# Swapping side chains on a minibinder against a viral capsid protein

A tyrosine flanked by lysines and a serine sits on a strand of the target, the capsid protein of a Cressdnaviricota species. An arginine-rich N-terminal tail leads into that strand.

Target sequence: MPRRYYKRARTARKKYSIQQKAVSFEATASATTQVEIVPATTVEGMRKVKHITVSCASSDEYSIYWAIVYVPQGTTPGVLNIATSGADTSLYEPNQFVMNCGVCDPSAGPIRFYSPIARNLNDGDRIILLISHRASVSPRIDALVRYAITY

Starting minibinder, 93 residues: SLYEMYREVIIELLIMIYRDKGYTAEVRILDRDGNRFFVEADVRDLDTGEYVTVIYYLVEVELLEENEYNTIYLIFLDDPYYEEDYYPFKDYQ

Folding the sequences together gives this model.
Amino acid sequence: MPRRYYKRARTARKKYSIQQKAVSFEATASATTQVEIVPATTVEGMRKVKHITVSCASSDEYSIYWAIVYVPQGTTPGVLNIATSGADTSLYEPNQFVMNCGVCDPSAGPIRFYSPIARNLNDGDRIILLISHRASVSPRIDALVRYAITY
Amino acid sequence: SLYEMYREVIIELLIMIYRDKGYTAEVRILDRDGNRFFVEADVRDLDTGEYVTVIYYLVEVELLEENEYNTIYLIFLDDPYYEEDYYPFKDYQ
Repeated sequence: MPRRYYKRARTARKKYSIQQKAVSFEATASATTQVEIVPATTVEGMRKVKHITVSCASSDEYSIYWAIVYVPQGTTPGVLNIATSGADTSLYEPNQFVMNCGVCDPSAGPIRFYSPIARNLNDGDRIILLISHRASVSPRIDALVRYAITY
Repeated sequence: SLYEMYREVIIELLIMIYRDKGYTAEVRILDRDGNRFFVEADVRDLDTGEYVTVIYYLVEVELLEENEYNTIYLIFLDDPYYEEDYYPFKDYQ
């Protein structure tokens, strides 16, 4: 018998806006690099941003420390704390604004920075990717950013 | 091609949706009629890889903007279809 497909009772279609953009940035040595993922807007209203993914090629030679952070209107993002090897220091303060963070090892293959946390953004709010590493070079990184907006 | 752009964004959307719920999804396009796609998602537990279910969607995609730096899609996702109505997420709630 061919497969049968059953549709449950329909209430409303779900609507997604998928944003996809190419970004290129220099991961400056001895600094935290800021990469704008979701920019502020002048259009009144709230945006619910979900499922941010940033994809790029891995480094062969050094670890990349990263954070995806919510940045309220009127504030500036901080820096990543990678100078301390101890477990007592947060990678990023303020911690409540971190959507996800981590470390990518040099041999891990293609890098994906992913956020499992959705954020409601007022018109002036932003979401920023922070990048740091311990190498003495400042490599150029090309990345693809993708996220969903639900309304 | 436009078809391949639509295919890729549909696959990524369904992966995103299931990851939000603690699953992974292996996604296949089964059929297409213009900008409407009939899609299969093979859903597994994100941590263990164990089979959960197979779910089907009718998905409609529009390209709202394409320029040098940005591509914006509008995607409509109908309520899911099930091959058998015995094992929709009931056993995993």

Nothing here was measured, and every structure and effect is a prediction. In the starting model, the binder's strand 4 paired with the target strand carrying that tyrosine, Y16. Binder helix 1 lay alongside, and a late binder loop met the target's tail. Each mutant was compared with the parent sequence, meaning the best design up to that point.

## 1. M16A/Y81R

Binder M16, in helix 1, packed against target H51, and loop residue Y81 lay on target Y5 and K7. Predicted affinity fell sharply, and the parent sequence was kept. The mutant had no reliable pose, so its contacts could not be read. Alanine may have left a gap beside H51, or arginine may have been repelled by the basic tail.

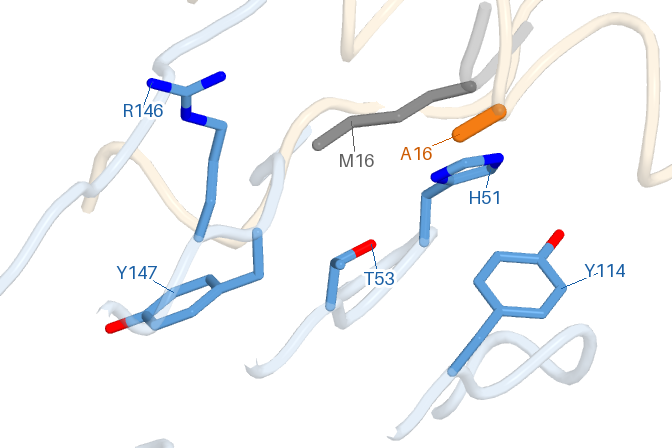
M16A laid onto the parent's pose near target H51, T53, Y114 and R146, with the old side chain gray, the new one orange and target residues blue. Here and below, any dashes link polar atoms that lie close in one sampled model; some don't hold up in repeat predictions, and the text doesn't count them.

## 2. Y73I/F76T

In binder strand 4, Y73 made a backbone hydrogen bond to target I18 and packed against it, while F76 rested on target R13 and K15. Computed binding went up, and this mutant became the parent sequence. I73 kept the backbone bond without the packing, and T76 touched the same residues as F76. The contacts do not explain the gain, though both new residues are β-branched and may have steadied the strand.

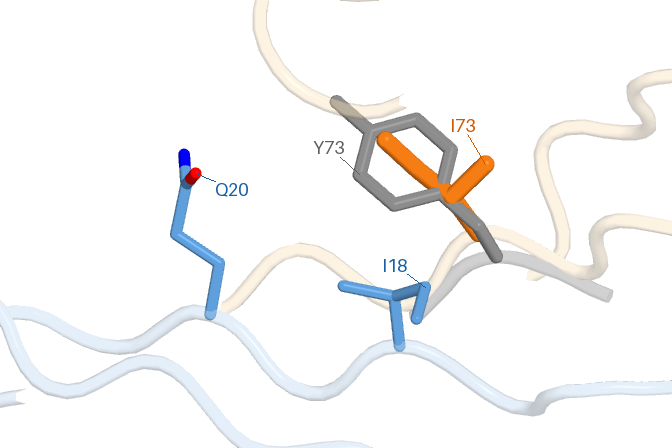
Y73I beside target I18 and Q20.

## 3. T76E/Y86V

Binder T76 contacted target R13 and K15. Loop residue Y86 packed on target Y5 and formed a backbone hydrogen bond with target R3. Predicted binding was essentially unchanged, so neither swap was kept. E76 made a salt bridge to R13 and still touched K15, while V86 had no lasting contact. A gain and a loss may have cancelled, or both may have mattered little.

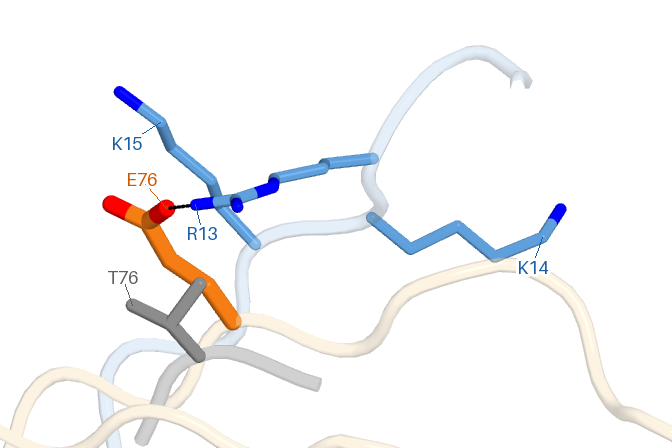
T76E near target R13, K14 and K15.

## 4. N70A/Y86D

Binder N70, in strand 4, only brushed target Q20 and K21, and Y86 contacted target R3 and Y5. The pair was predicted to be harmless but offered no gain and was dropped. A70 stayed peripheral, and D86 found no steady partner despite the tail's positive charge. With two replacements tolerated, Y86 looked dispensable in this parent.

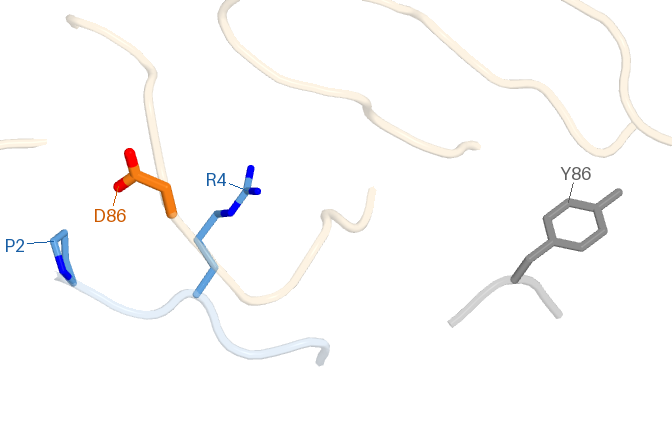
Y86D near target P2 and R4, with the old binder laid onto the new pose.

## 5. Y69D/L74D

Binder Y69, in the loop before strand 4, made a backbone hydrogen bond to target A22. L74, within the strand, grazed target K15, Y16 and S17. Predicted affinity rose, and both swaps entered the parent sequence. D69 retained the backbone bond, while D74 packed against K15 and S17, forming a salt bridge with the lysine and a hydrogen bond with the serine. A carboxylate plausibly suited these polar neighbours better than leucine, although neither swap was tested alone.

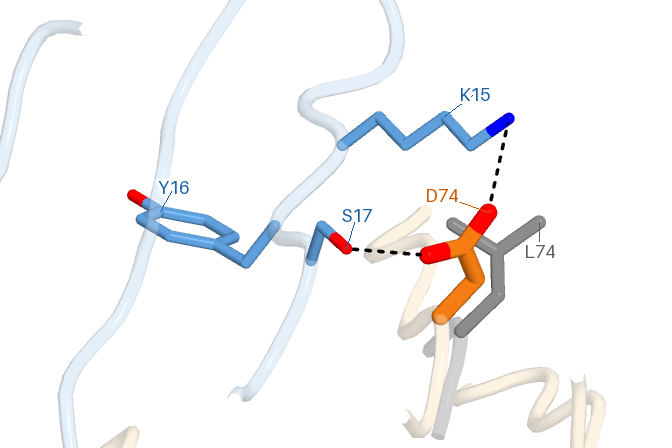
L74D alongside target K15, Y16 and S17.

## 6. E12D/Y82G

Binder E12, in helix 1, hydrogen-bonded to target T53 and formed salt bridges with target R112 and R146. Loop residue Y82 hardly reached target Y5 and R8. Predicted affinity held level, and the parent sequence stayed. The shorter D12 kept only the R146 bridge, and G82 remained marginal. Retaining a negative charge near R146 may have been enough.

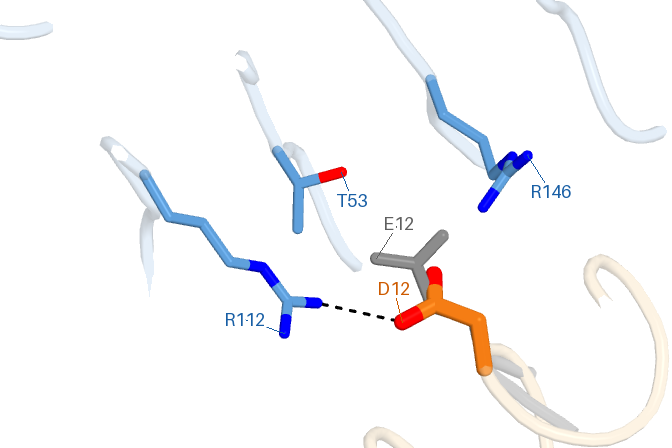
E12D with target T53, R112 and R146.

## 7. I72V/E83D

Binder I72, in strand 4, packed on target Q19. Loop residue E83 lay against target R3 and Y5, with a salt bridge to R3. Computed binding stayed about the same, and the mutant was set aside. V72 still reached Q19, while D83 paired with target R4 and touched Y6. The probably flexible tail seemed to supply an equivalent partner.

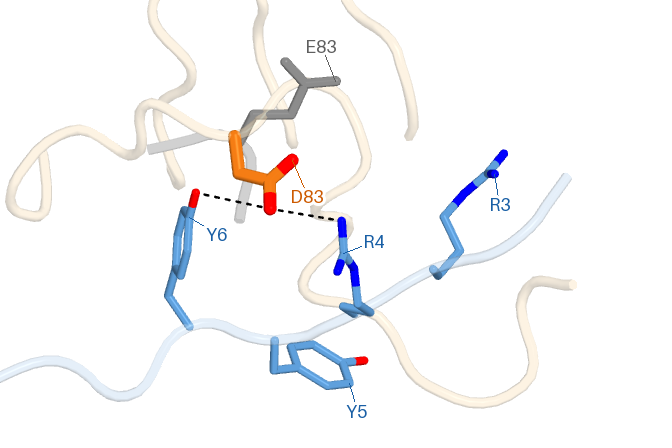
E83D among target R3, R4, Y5 and Y6.

## 8. D69Y/I75M

Binder D69 bonded to the backbone of target A22. I75, in strand 4, bonded to the backbone of target Y16 and packed on target I18. Predicted binding was greatly reduced, leaving the parent sequence in place. Both new residues kept those contacts, but binder E8 lost its salt bridge to target R146 and binder D74 its packing on target S17. Flexible, unbranched methionine may have supported the strand less well, though the loss of the acid at 69 could also have contributed.

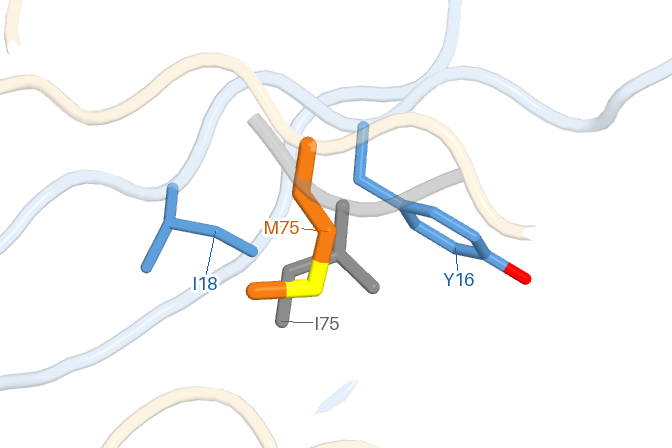
I75M next to target Y16 and I18.

## 9. R19H/E83F

Binder R19, in helix 1, packed against target Y114, and E83 contacted target R3 and Y5. There was no appreciable change in predicted affinity, and the swaps were not adopted. The pose shifted, with H19 only skimming Y114 and F83 just reaching target R13. Neither original side chain appeared essential.

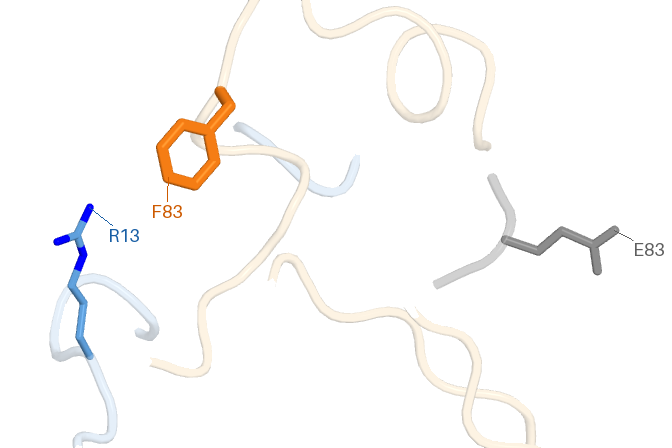
E83F near target R13, with the old binder laid onto the new pose.

## 10. D69Y/N70G

Binder D69 held its backbone bond to target A22, and N70 lay loosely by target Q20 and K21. Computed binding went down, so the parent sequence was retained. Y69 lost the A22 bond, and both new residues made only glancing contacts. Tyrosine at 69 had made that bond in other designs, which suggests that glycine loosened this end of the strand.

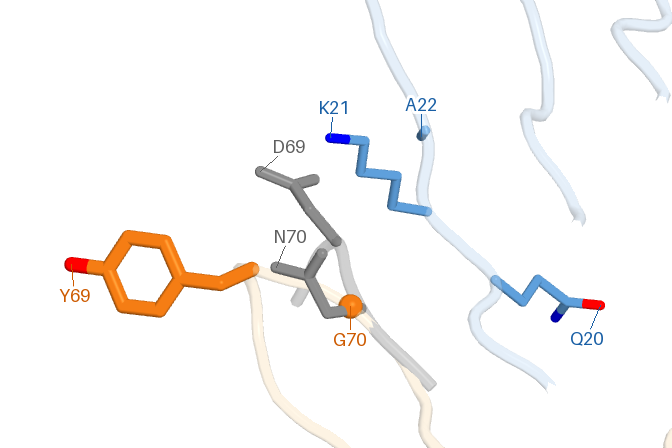
D69Y/N70G beside target Q20, K21 and A22.

## 11. L13K/D20Y

In binder helix 1, L13 packed on target Y16 and D20 hydrogen-bonded to target H51. These swaps were predicted to be very harmful and were discarded. No dependable pose emerged. Lysine would put a charge into a hydrophobic contact, and tyrosine would replace a small acid with a bulky ring near target K50. Either could account for the drop.

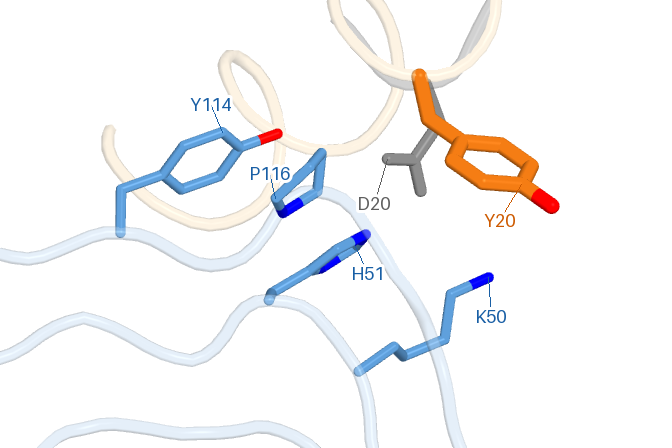
D20Y laid onto the parent's pose near target K50, H51, Y114 and P116.

## 12. L77W/E84M

Binder L77, in strand 4, made a backbone hydrogen bond to target K14 and packed on target Y16. Loop residue E84 was only lightly in touch with target R4, Y5 and Y6. Predicted affinity was lower, and the parent sequence stood. W77 kept its contacts and added packing on K14, and M84 settled against R4, Y5 and Y6. However, binder D74 lost its packing on target S17. The large indole may have disturbed the strand, or removing an acid near the basic tail may have been costly.

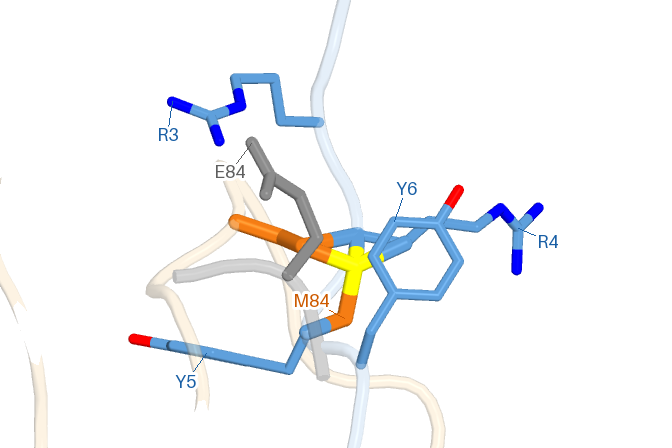
E84M with target R3, R4, Y5 and Y6.

## 13. E8D/D20E

In binder helix 1, E8 formed a salt bridge with target R146, and D20 a hydrogen bond with target H51. Predicted binding was about unchanged, and neither swap went forward. D8 fell just short of R146, whereas E20 gained a salt bridge to target K50 and packed on H51. Both swaps preserved charge, which may have mattered more than exact reach.

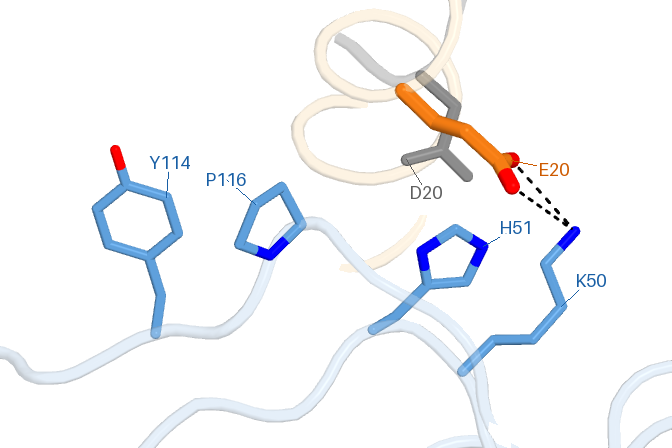
D20E near target K50, H51, Y114 and P116.

## 14. R19E/Y86F

Binder R19 rested on target Y114. Y86 now packed on target Y5 and Y6 and bonded to the Y5 backbone. Predicted affinity fell, and the parent sequence remained. E19 had no steady contact, and F86 kept only the Y5 packing. The salt bridges from binder E8 to target R146 and from binder E12 to target R112 also disappeared. Since both positions had tolerated other swaps, one tentative explanation is that another acid in helix 1 unsettled the neighbouring charge pairs.

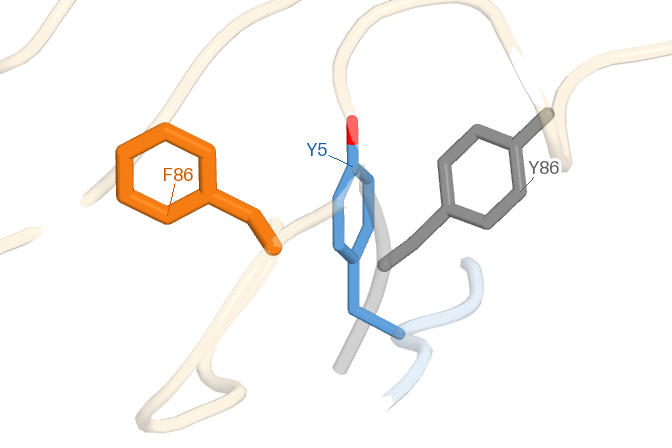
Y86F at target Y5, with the old binder laid onto the new pose.

## 15. E12K/I17V

In binder helix 1, E12 engaged target T53, R112 and R146, while I17 packed on target Y16. The combination was predicted to be harmful and was not kept. V17 still touched Y16, but K12 lost the polar bonds and placed a positive charge against R146. Repulsion was the likelier cause, consistent with aspartate being tolerated at 12, though the smaller valine could have contributed.

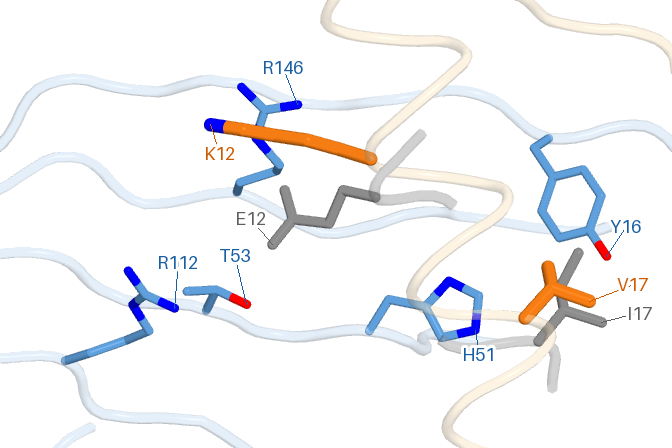
E12K/I17V with target Y16, H51, T53, R112 and R146.

## 16. N70S/T76Y

In binder strand 4, N70 made slight contact with target Q20 and K21, and T76 packed on target R13. Predicted binding was improved, making this mutant the parent sequence. S70 packed against K21, and Y76 spanned R13 and target K15. An aromatic ring can lie well along such long basic side chains. Still, phenylalanine had touched the same pair before an improving mutant removed it, so tyrosine's hydroxyl, the changed surroundings or S70 may have made the difference.

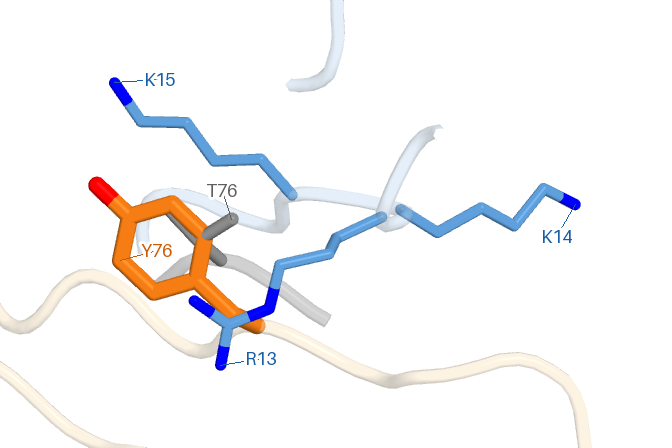
T76Y beside target R13, K14 and K15.

## What the predictions favor for this target

Mutant 16 was the best design overall, with a confidently modelled interface and far higher predicted affinity than the start. Its net swaps were Y69D/N70S/Y73I/L74D/F76Y, all in or just before strand 4.

Final sequence: SLYEMYREVIIELLIMIYRDKGYTAEVRILDRDGNRFFVEADVRDLDTGEYVTVIYYLVEVELLEENEDSTIIDIYLDDPYYEEDYYPFKDYQ

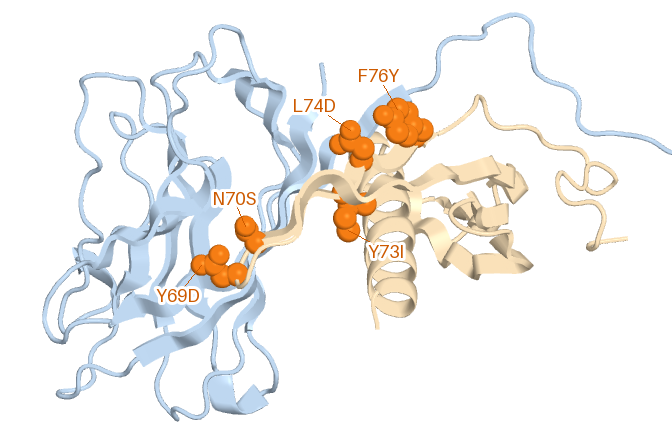
The final complex, with the target pale blue, the binder pale orange and side chains that differ from the start as orange spheres.

Because swaps came in pairs, preferences at single positions remain inferences. The predictions favor a binder strand that pairs with the target backbone from K14 to A22, using binder positions 69, 71, 73, 75 and 77. Along it, they favor isoleucine at 73 and 75, leucine at 77, and an aspartate at 74 facing target K15 and S17. Aspartate at 69, serine at 70 and tyrosine at 76 completed the best combination.

In binder helix 1, the models favor hydrophobic side chains at 9, 13, 16 and 17 against target I18, Y16 and H51. They also favor an acid at 12 for target R146 and another at 20 near target K50 and H51. Binder E60, D78 and D79 met target R13 and R10 in the final model, whereas contacts farther along the target's tail shifted readily and seemed less important.

The predictions argue against lysine at binder 12 or 13, glycine at 70, methionine at 75, and tyrosine at 20 or 69. They also caution against M16A/Y81R, L77W/E84M and R19E/Y86F, where the responsible swap remained uncertain.